A nanobody against the UPF0102 protein AB57_1130 of Acinetobacter baumannii

Target sequence: MLVAQQLGQWAEQTALKLLKEQNYEWVASNYHSRRGEVDLIVKRGNELIFVEVKARGQGNYGQACEMVTLSKQKKIIKTAMRFLQRYPSYQDFYCRFDVICFDFPQKIAKTVQQDFSKFHYDLQWIENAFTLD

Starting nanobody: QVQLQESGGGLVQAGGSLRLSCAASRSIEIINYENWYRQPPGMQRELVATIYDFDETDYADSVKGRFTISRDRARNTVYLQMNSLKPEDTGVYYCNARIQDPEFGTPEDYWGQGTQVTVSS

Here is the predicted structure of the unmutated complex.
Amino acid sequence: MLVAQQLGQWAEQTALKLLKEQNYEWVASNYHSRRGEVDLIVKRGNELIFVEVKARGQGNYGQACEMVTLSKQKKIIKTAMRFLQRYPSYQDFYCRFDVICFDFPQKIAKTVQQDFSKFHYDLQWIENAFTLD
Amino acid sequence: QVQLQESGGGLVQAGGSLRLSCAASRSIEIINYENWYRQPPGMQRELVATIYDFDETDYADSVKGRFTISRDRARNTVYLQMNSLKPEDTGVYYCNARIQDPEFGTPEDYWGQGTQVTVSS
């Protein structure tokens, strides 16, 4: 498994732990449609959150918390709409799109097994990072 | 745990048809996607067709217009209808499902054992 894939998996697991600490319940991870993917879907009460998780190491172009591109936003929205169509019980929930970012300012070693929780990183959780329009 | 079982393979002449089935051992609450793969003799396994949870589909270019993936949710079964078969379609066909598993909190891959399809010229 590539180091980039390991970092992405760690970031998604860590984001889910943070969401659970805020009393969100897991609904799905890496939910796919033909046009795109949503990293995490979680719920709390009558809220349903579609979450994009980003993680970047030193030397990457831009910071992890840069805006999600319009193209990526459209793919996430299309996939979320497919989810709501497939599971109509969620159509009455208050839905939003969040971004959770992990930014690692130091260089990441190339080893196969790394504990990214031991690295210094900056965390941002941006609620309502984008909307349907 | 989910178990996947393929059936419907066999020997068929070029131009013929086969329908493969992939039965799951239980119903699944949320599916990422289900696939058919094939492994031609002496070659690597390759993706043939995908069906997503909302029943959207995608196909490899080599089978477009000839193969159709479909789903019967009541029977927990995915099908691959293969028409206008060619000798190059010969191989072991595997079904695969990527399924949301509440036990792990992540999607997991499940694979069938495979079914042989042989297309004679």
């Amino acid at each position: 498994m590539l180091v980039a894939q390991q970092l992405g998996q760690w970031a998604e697991q860590t984001a889910l732990k943070l969401l659970k600490e805020q009393n969100y319940e897991w609904v799905a991870s890496n939910y796919h449609s033909r046009r795109g993917e949503v990293d995490l879907i979680v719920k709390r009460g009558n809220e349903l959150i579609f979450v994009e998780v980003k993680a970047r190491g030193q030397g990457n172009y831009g910071q992890a918390c840069e805006m999600v591109t319009l193209s990526k936003q459209k793919k996430i929205i299309k996939t979320a709409m497919r989810f709501l169509q497939r599971y109509p019980s969620y159509q009455d929930f208050y839905c939003r799109f969040d971004v959770i970012c992990f930014d690692f300012p130091q260089k990441i070693a190339k080893t196969v097994q790394q504990d990214f929780s031991k690295f210094h990183y900056d965390l941002q959780w941006i609620e309502n990072a984008f909307t349907l329009d | 745990q989910v178990q996947l079982q393929e059936s419907g393979g066999g020997l068929v002449q070029a131009g013929g048809s086969l329908r493969l089935s992939c039965a799951a051992s239980r119903s699944i609450e949320i599916i990422n996607y289900e696939n058919w793969y094939r492994q031609p003799p002496g070659m690597q396994r390759e993706l043939v067709a995908t069906i997503y949870d909302f029943d959207e589909t995608d196909y490899a270019d080599s089978v477009k217009g000839r193969f159709t993936i479909s789903r019967d949710r009541a029977r927990n079964t995915v099908y691959l209808q293969m028409n206008s078969l060619k000798p190059e379609d010969t191989g072991v066909y595997y079904c695969n499902a990527r399924i949301q598993d509440p036990e792990f909190g992540t999607p997991e891959d499940y694979w069938g054992q495979g079914t042989q399809v042989t297309v004679s010229s």

The site on the target joins a stretch of strand and loop, W26 to R35, with helical residues L16, K20, R82, F83 and R86 and the loop residue Y87. It offers both aromatic surface and positive charge, and all three of the nanobody's CDR loops touch it. Numbering is sequential along each chain, not by an antibody scheme. All structures and binding outcomes here are computed, not measured. Each mutant is compared with its parent, the best design up to that point.

The first mutant, N32T+D58S, has a strongly unfavorable predicted effect on binding. In the binder's CDR1, N32 hydrogen-bonds to the backbone of target N30, whereas threonine rests against target Y31. In CDR2, serine gives up the salt bridge from D58 to target R34. Either loss could matter, and the pair does not separate them.

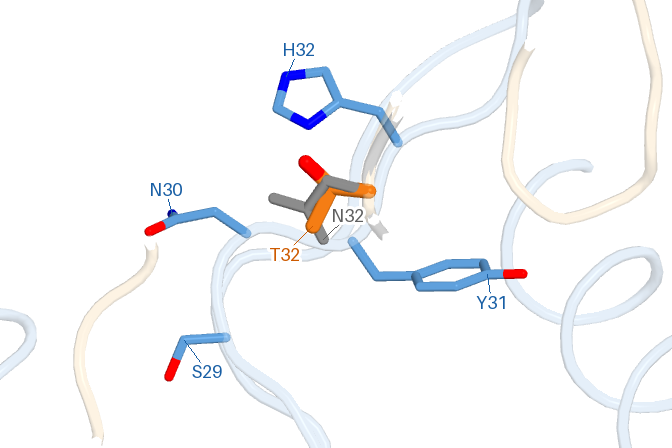
N32T beside target N30, Y31 and H32, with the old side chain in gray, the new one in orange and target residues in blue. The close-ups each come from a single predicted structure, whose polar contacts are dashed; the description keeps to bonds found in a majority of the models.

F54A is predicted to make little difference. The CDR2 phenylalanine lies across target R82, Q85 and R86, while alanine reaches only R82. The ring's extra coverage appears dispensable.

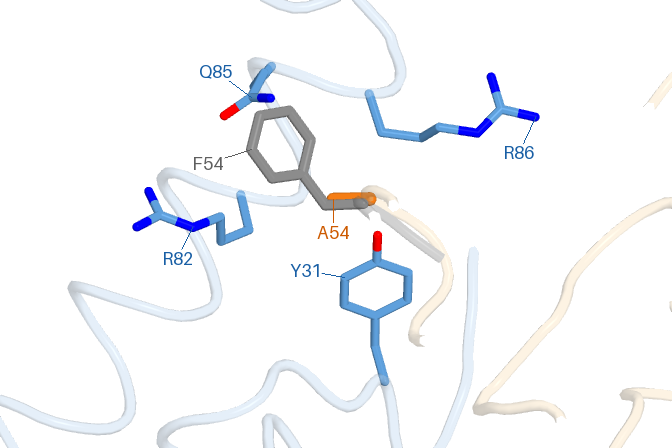
F54A with target R82, Q85 and R86.

With G105Y, the binder is predicted to hold the target more firmly. This CDR3 glycine offers only backbone hydrogen bonds, to target W26 and S29. Tyrosine keeps them, settles against target L16, K20 and W26, and hydrogen-bonds to K20. The gain probably comes from covering surface that glycine cannot reach. This mutant becomes the parent.

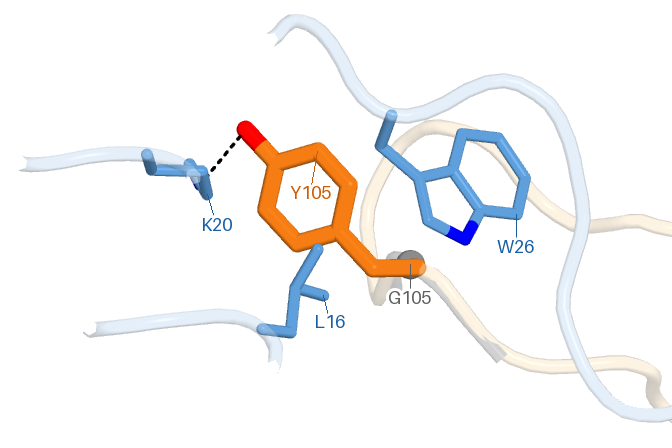
G105Y with target L16, K20 and W26.

Introducing T106S is expected to leave binding intact. Both side chains only graze target W26 and S29 from CDR3, so the lost methyl group seems to contribute little.

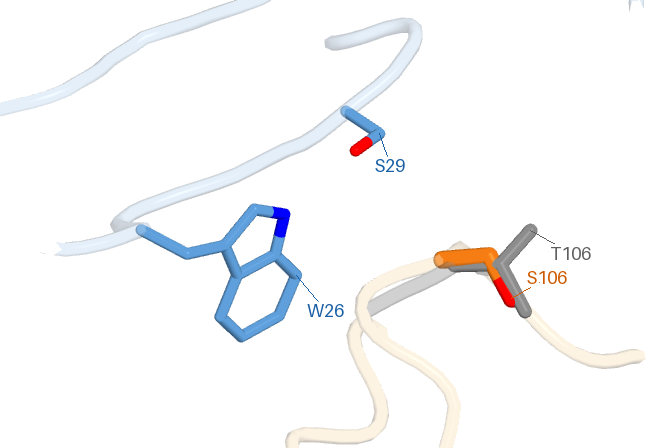
T106S with target W26 and S29.

Predicted affinity after Y105N stands level with the parent's. Asparagine no longer lies along target K20 but still hydrogen-bonds to it, touches L16 and W26, and keeps the backbone bonds. An aromatic ring is apparently not required here.

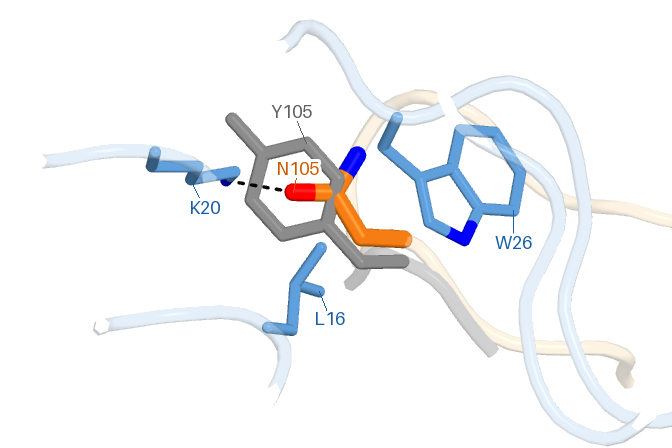
Y105N with target L16, K20 and W26.

Applied to the parent, E56Y disfavors binding in the model. The CDR2 glutamate forms a salt bridge with target R82 and a hydrogen bond to the backbone of R34. Tyrosine touches both arginines and hydrogen-bonds to R82, but loses the charge pairing and the backbone bond, and binder T57 also loses its bond to R34. A carboxylate probably suits this basic pocket better than a neutral ring.

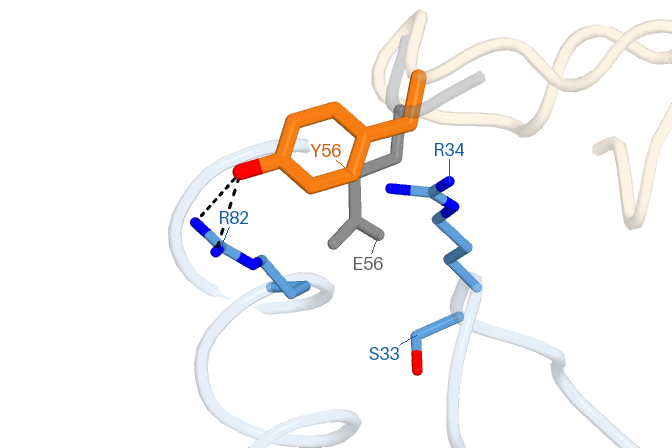
E56Y with target S33, R34 and R82.

The computed effect of Y52E+Q100F is strongly unfavorable. In the parent, Y52 of CDR2 covers target H32, S33 and R34, while Q100 of CDR3 touches target W26 and A28 and hydrogen-bonds to the backbone of S29. The mutant has no reliable binding geometry, so its contacts cannot be read and neither substitution can be singled out.

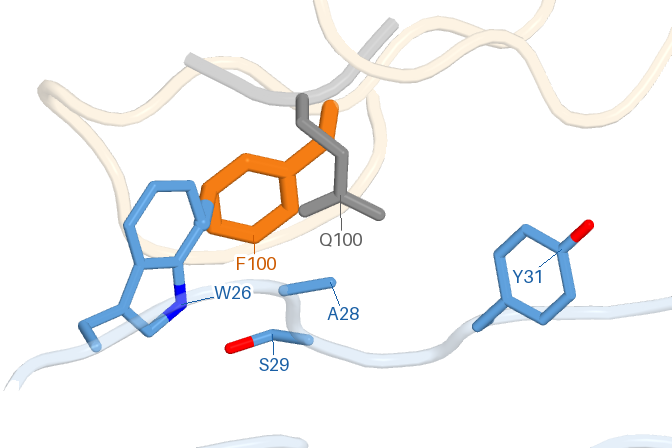
Q100F with target W26, A28, S29 and Y31.

Y52R is a probable severe impairment, by prediction. Arginine still meets target S33 and R34 but loses H32, and several other contacts lapse, including the bond from binder T57 to R34. Losing the flat ring and placing a positive charge beside R34 may both contribute.

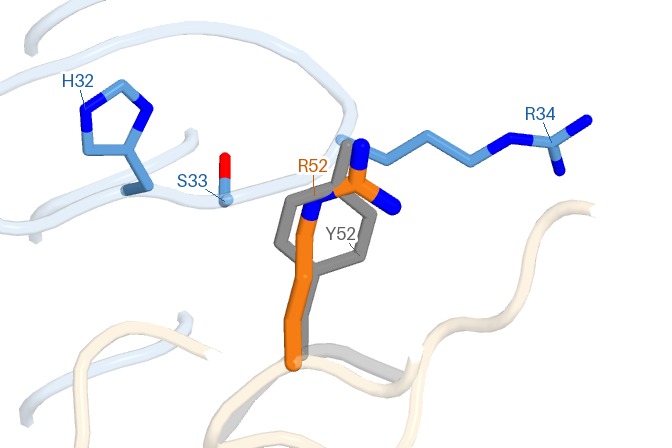
Y52R with target H32, S33 and R34.

With Y105F, the modelled binder holds the target about as firmly as the parent. Phenylalanine preserves the contacts with target L16, K20 and W26 but cannot hydrogen-bond to K20. Tyrosine, asparagine and phenylalanine all reach L16 and W26, which suggests that occupying this space matters more than the particular chemistry.

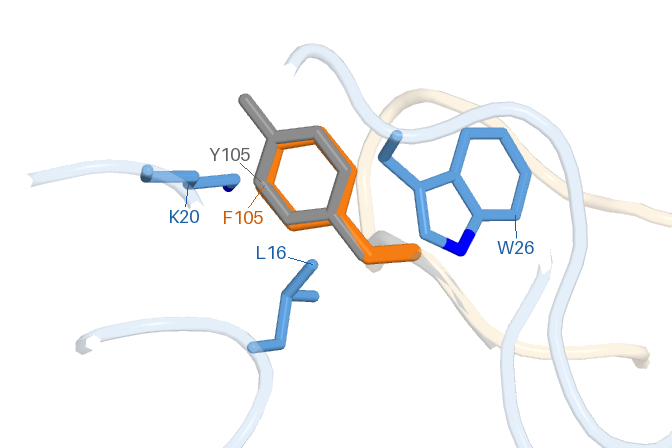
Y105F with target L16, K20 and W26.

Introducing Y52L+Y105F is expected to lower binding. Phenylalanine again loses the hydrogen bond to target K20, but it is neutral alone in this parent, which points to Y52L. Like arginine, leucine retains target S33 and R34 and misses H32, and binder Y33 loses H32 as well. Hydrophobic bulk seems a poor substitute for the shape of tyrosine.

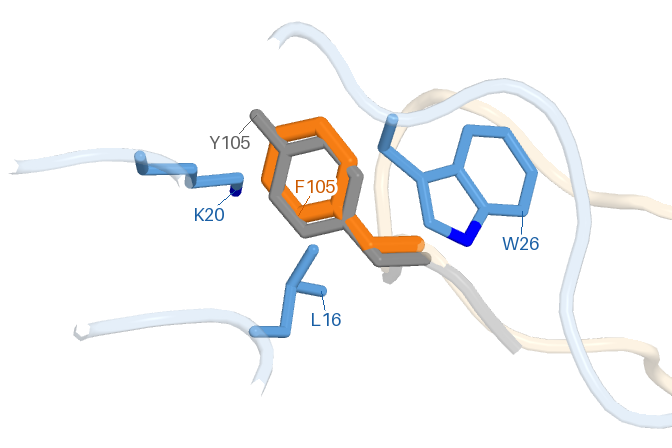
The Y105F substitution of this pair, with target L16, K20 and W26.

Computed affinity after I30T+F54Y is about level with the parent's. In CDR1, threonine gives up isoleucine's contacts with target V27 and F83, keeps Y31 and Y87, and adds a hydrogen bond to Y87. Tyrosine at 54 leaves target Q85 and R86 for S33, stays on R82 and bonds to the backbone of R34, while binder E56 and T57 lose their hydrogen bonds to R34. The gains and losses may cancel.

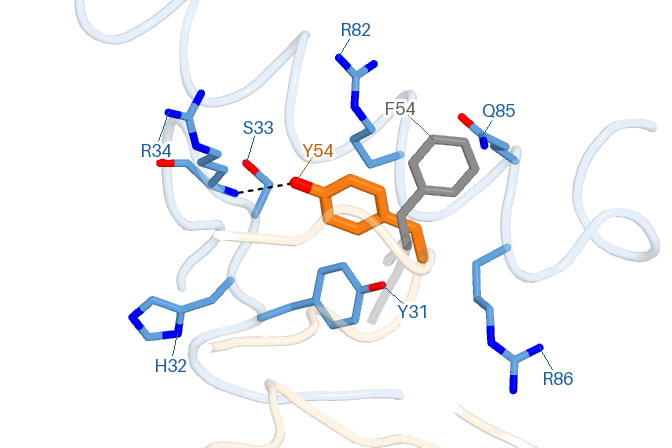
F54Y with target S33, R34, R82, Q85 and R86.

Applied to the parent, F54A+D101N is predicted to favor binding. Alanine again retains only target R82, and residue 101 in CDR3 merely brushes target W26 as either aspartate or asparagine. The contacts do not explain the gain. The neutrality of F54A in the starting design hints at a role for D101N, but that substitution is never tested alone. Both are carried forward in the new parent.

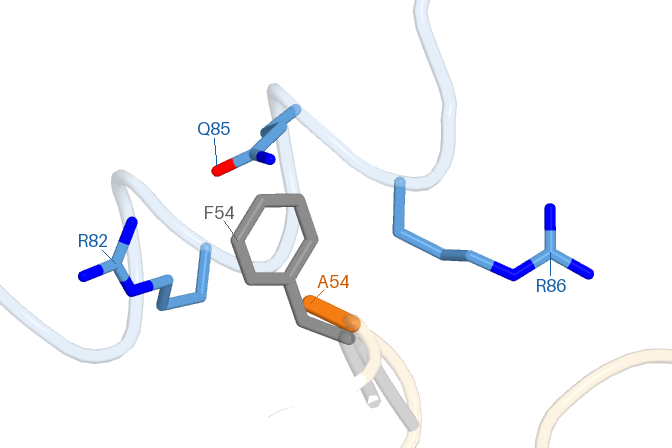
F54A with target R82, Q85 and R86.

The predicted effect of I30R+T106S is neutral. Isoleucine rests against target V27, Y31 and Y87, whereas arginine keeps Y87, leaves Y31 and hydrogen-bonds to the backbone of V27. Serine at 106 remains marginal. Binder position 30 seems able to trade nonpolar contact for polar bonding.

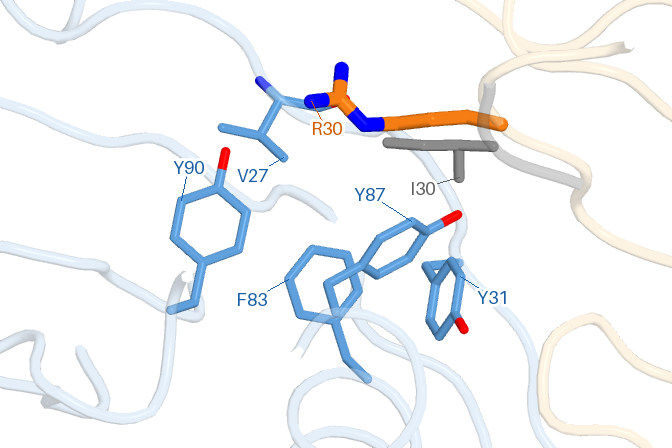
I30R with target V27, Y31, F83 and Y87.

E29P+T106S is a probable wash in the model. Binder E29, in CDR1, bonds to target Y87 through its backbone, and proline preserves that bond, which likely explains the tolerance. Residue 106 again hardly meets the target.

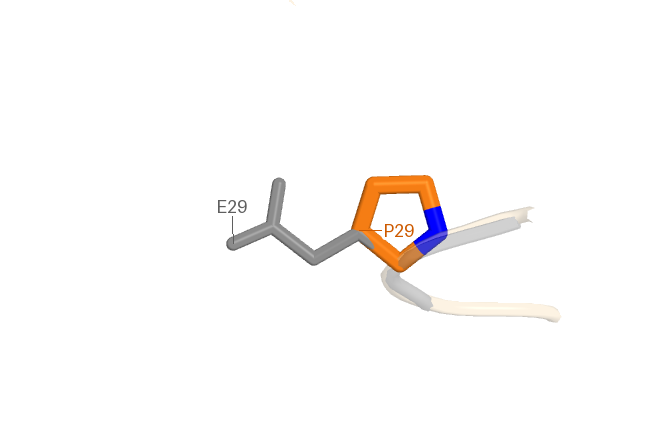
E29P, with no target residue close enough to be drawn.

With D53E, the binder is predicted to hold the target less firmly. The CDR2 aspartate pairs with target R86 and hydrogen-bonds to both Y31 and Y87. Glutamate keeps the salt bridge and the bond to Y87 but loses the bond to Y31. Since the charge is unchanged, the extra methylene probably misplaces the carboxylate.

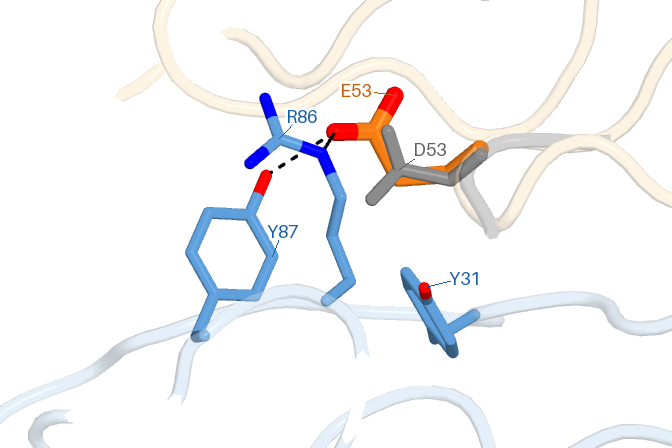
D53E with target Y31, R86 and Y87.

Introducing D53G+E56K is expected to lower binding sharply, and the mutant has no dependable modelled position on the target. The pair removes the carboxylates that meet target R86 and R82 and adds a positive charge near the arginines. Lost attraction and new repulsion are plausible causes, though the share of each substitution is unknown.

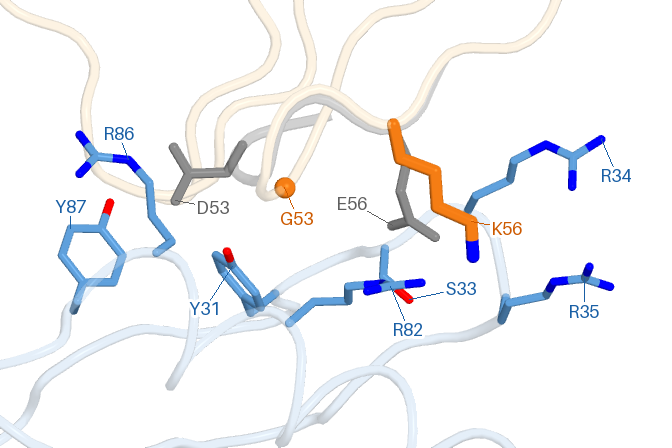
D53G+E56K laid onto the parent's pose, with target Y31, R34, R82, R86 and Y87.

Predicted affinity after Q100D+P102K stands below the parent's. Aspartate keeps the hydrogen bond to the backbone of target S29 and still touches W26, but trades contact with A28 for S29. Lysine meets W26 as proline does, and binder P107 shifts from target S29 to N30. These modest changes give no clear explanation, although losing proline may loosen CDR3.

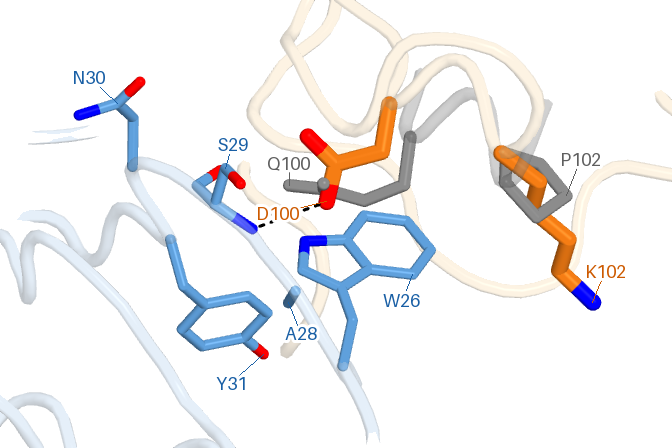
Q100D+P102K with target W26, A28, S29 and N30.

The best design overall is F54A+D101N+G105Y. Its predicted binding is far better than that of the starting nanobody, and its interface is modelled with confidence.

Final nanobody: QVQLQESGGGLVQAGGSLRLSCAASRSIEIINYENWYRQPPGMQRELVATIYDADETDYADSVKGRFTISRDRARNTVYLQMNSLKPEDTGVYYCNARIQNPEFYTPEDYWGQGTQVTVSS

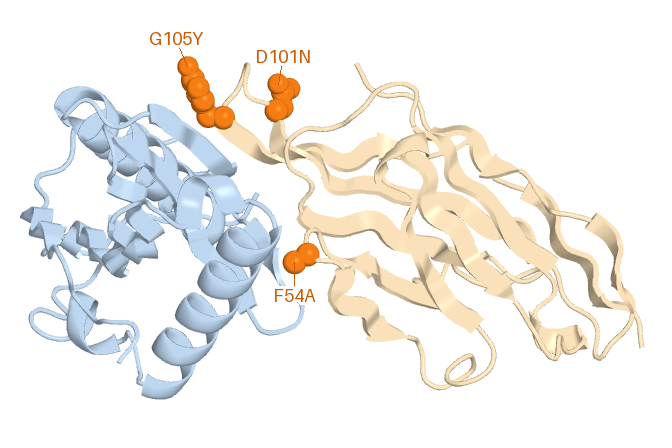
The final complex, with the target in pale blue, the binder in pale orange and the side chains that differ from the start as orange spheres.

For this target, the predictions favor an acidic CDR2 built around a tyrosine. Binder position 53 prefers aspartate, short enough to engage target Y31, Y87 and R86 together. Position 56 suits glutamate, facing target R82 and R34, and position 52 suits tyrosine, spanning target H32 to R34. In CDR3, position 105 benefits from a side chain that reaches target L16 and W26, with tyrosine, phenylalanine and asparagine serving about equally. Alanine at 54 and asparagine at 101 are favored as a pair.

Binder N32, D58, Q100 and P102 are prudent to keep, though the evidence comes only from double mutants, while positions 29, 30, 54 and 106 tolerate the substitutions tried. The predictions argue against removing or lengthening the carboxylate at 53, neutralizing the one at 56, replacing Y52, and placing positive charge in CDR2 opposite the target's arginines.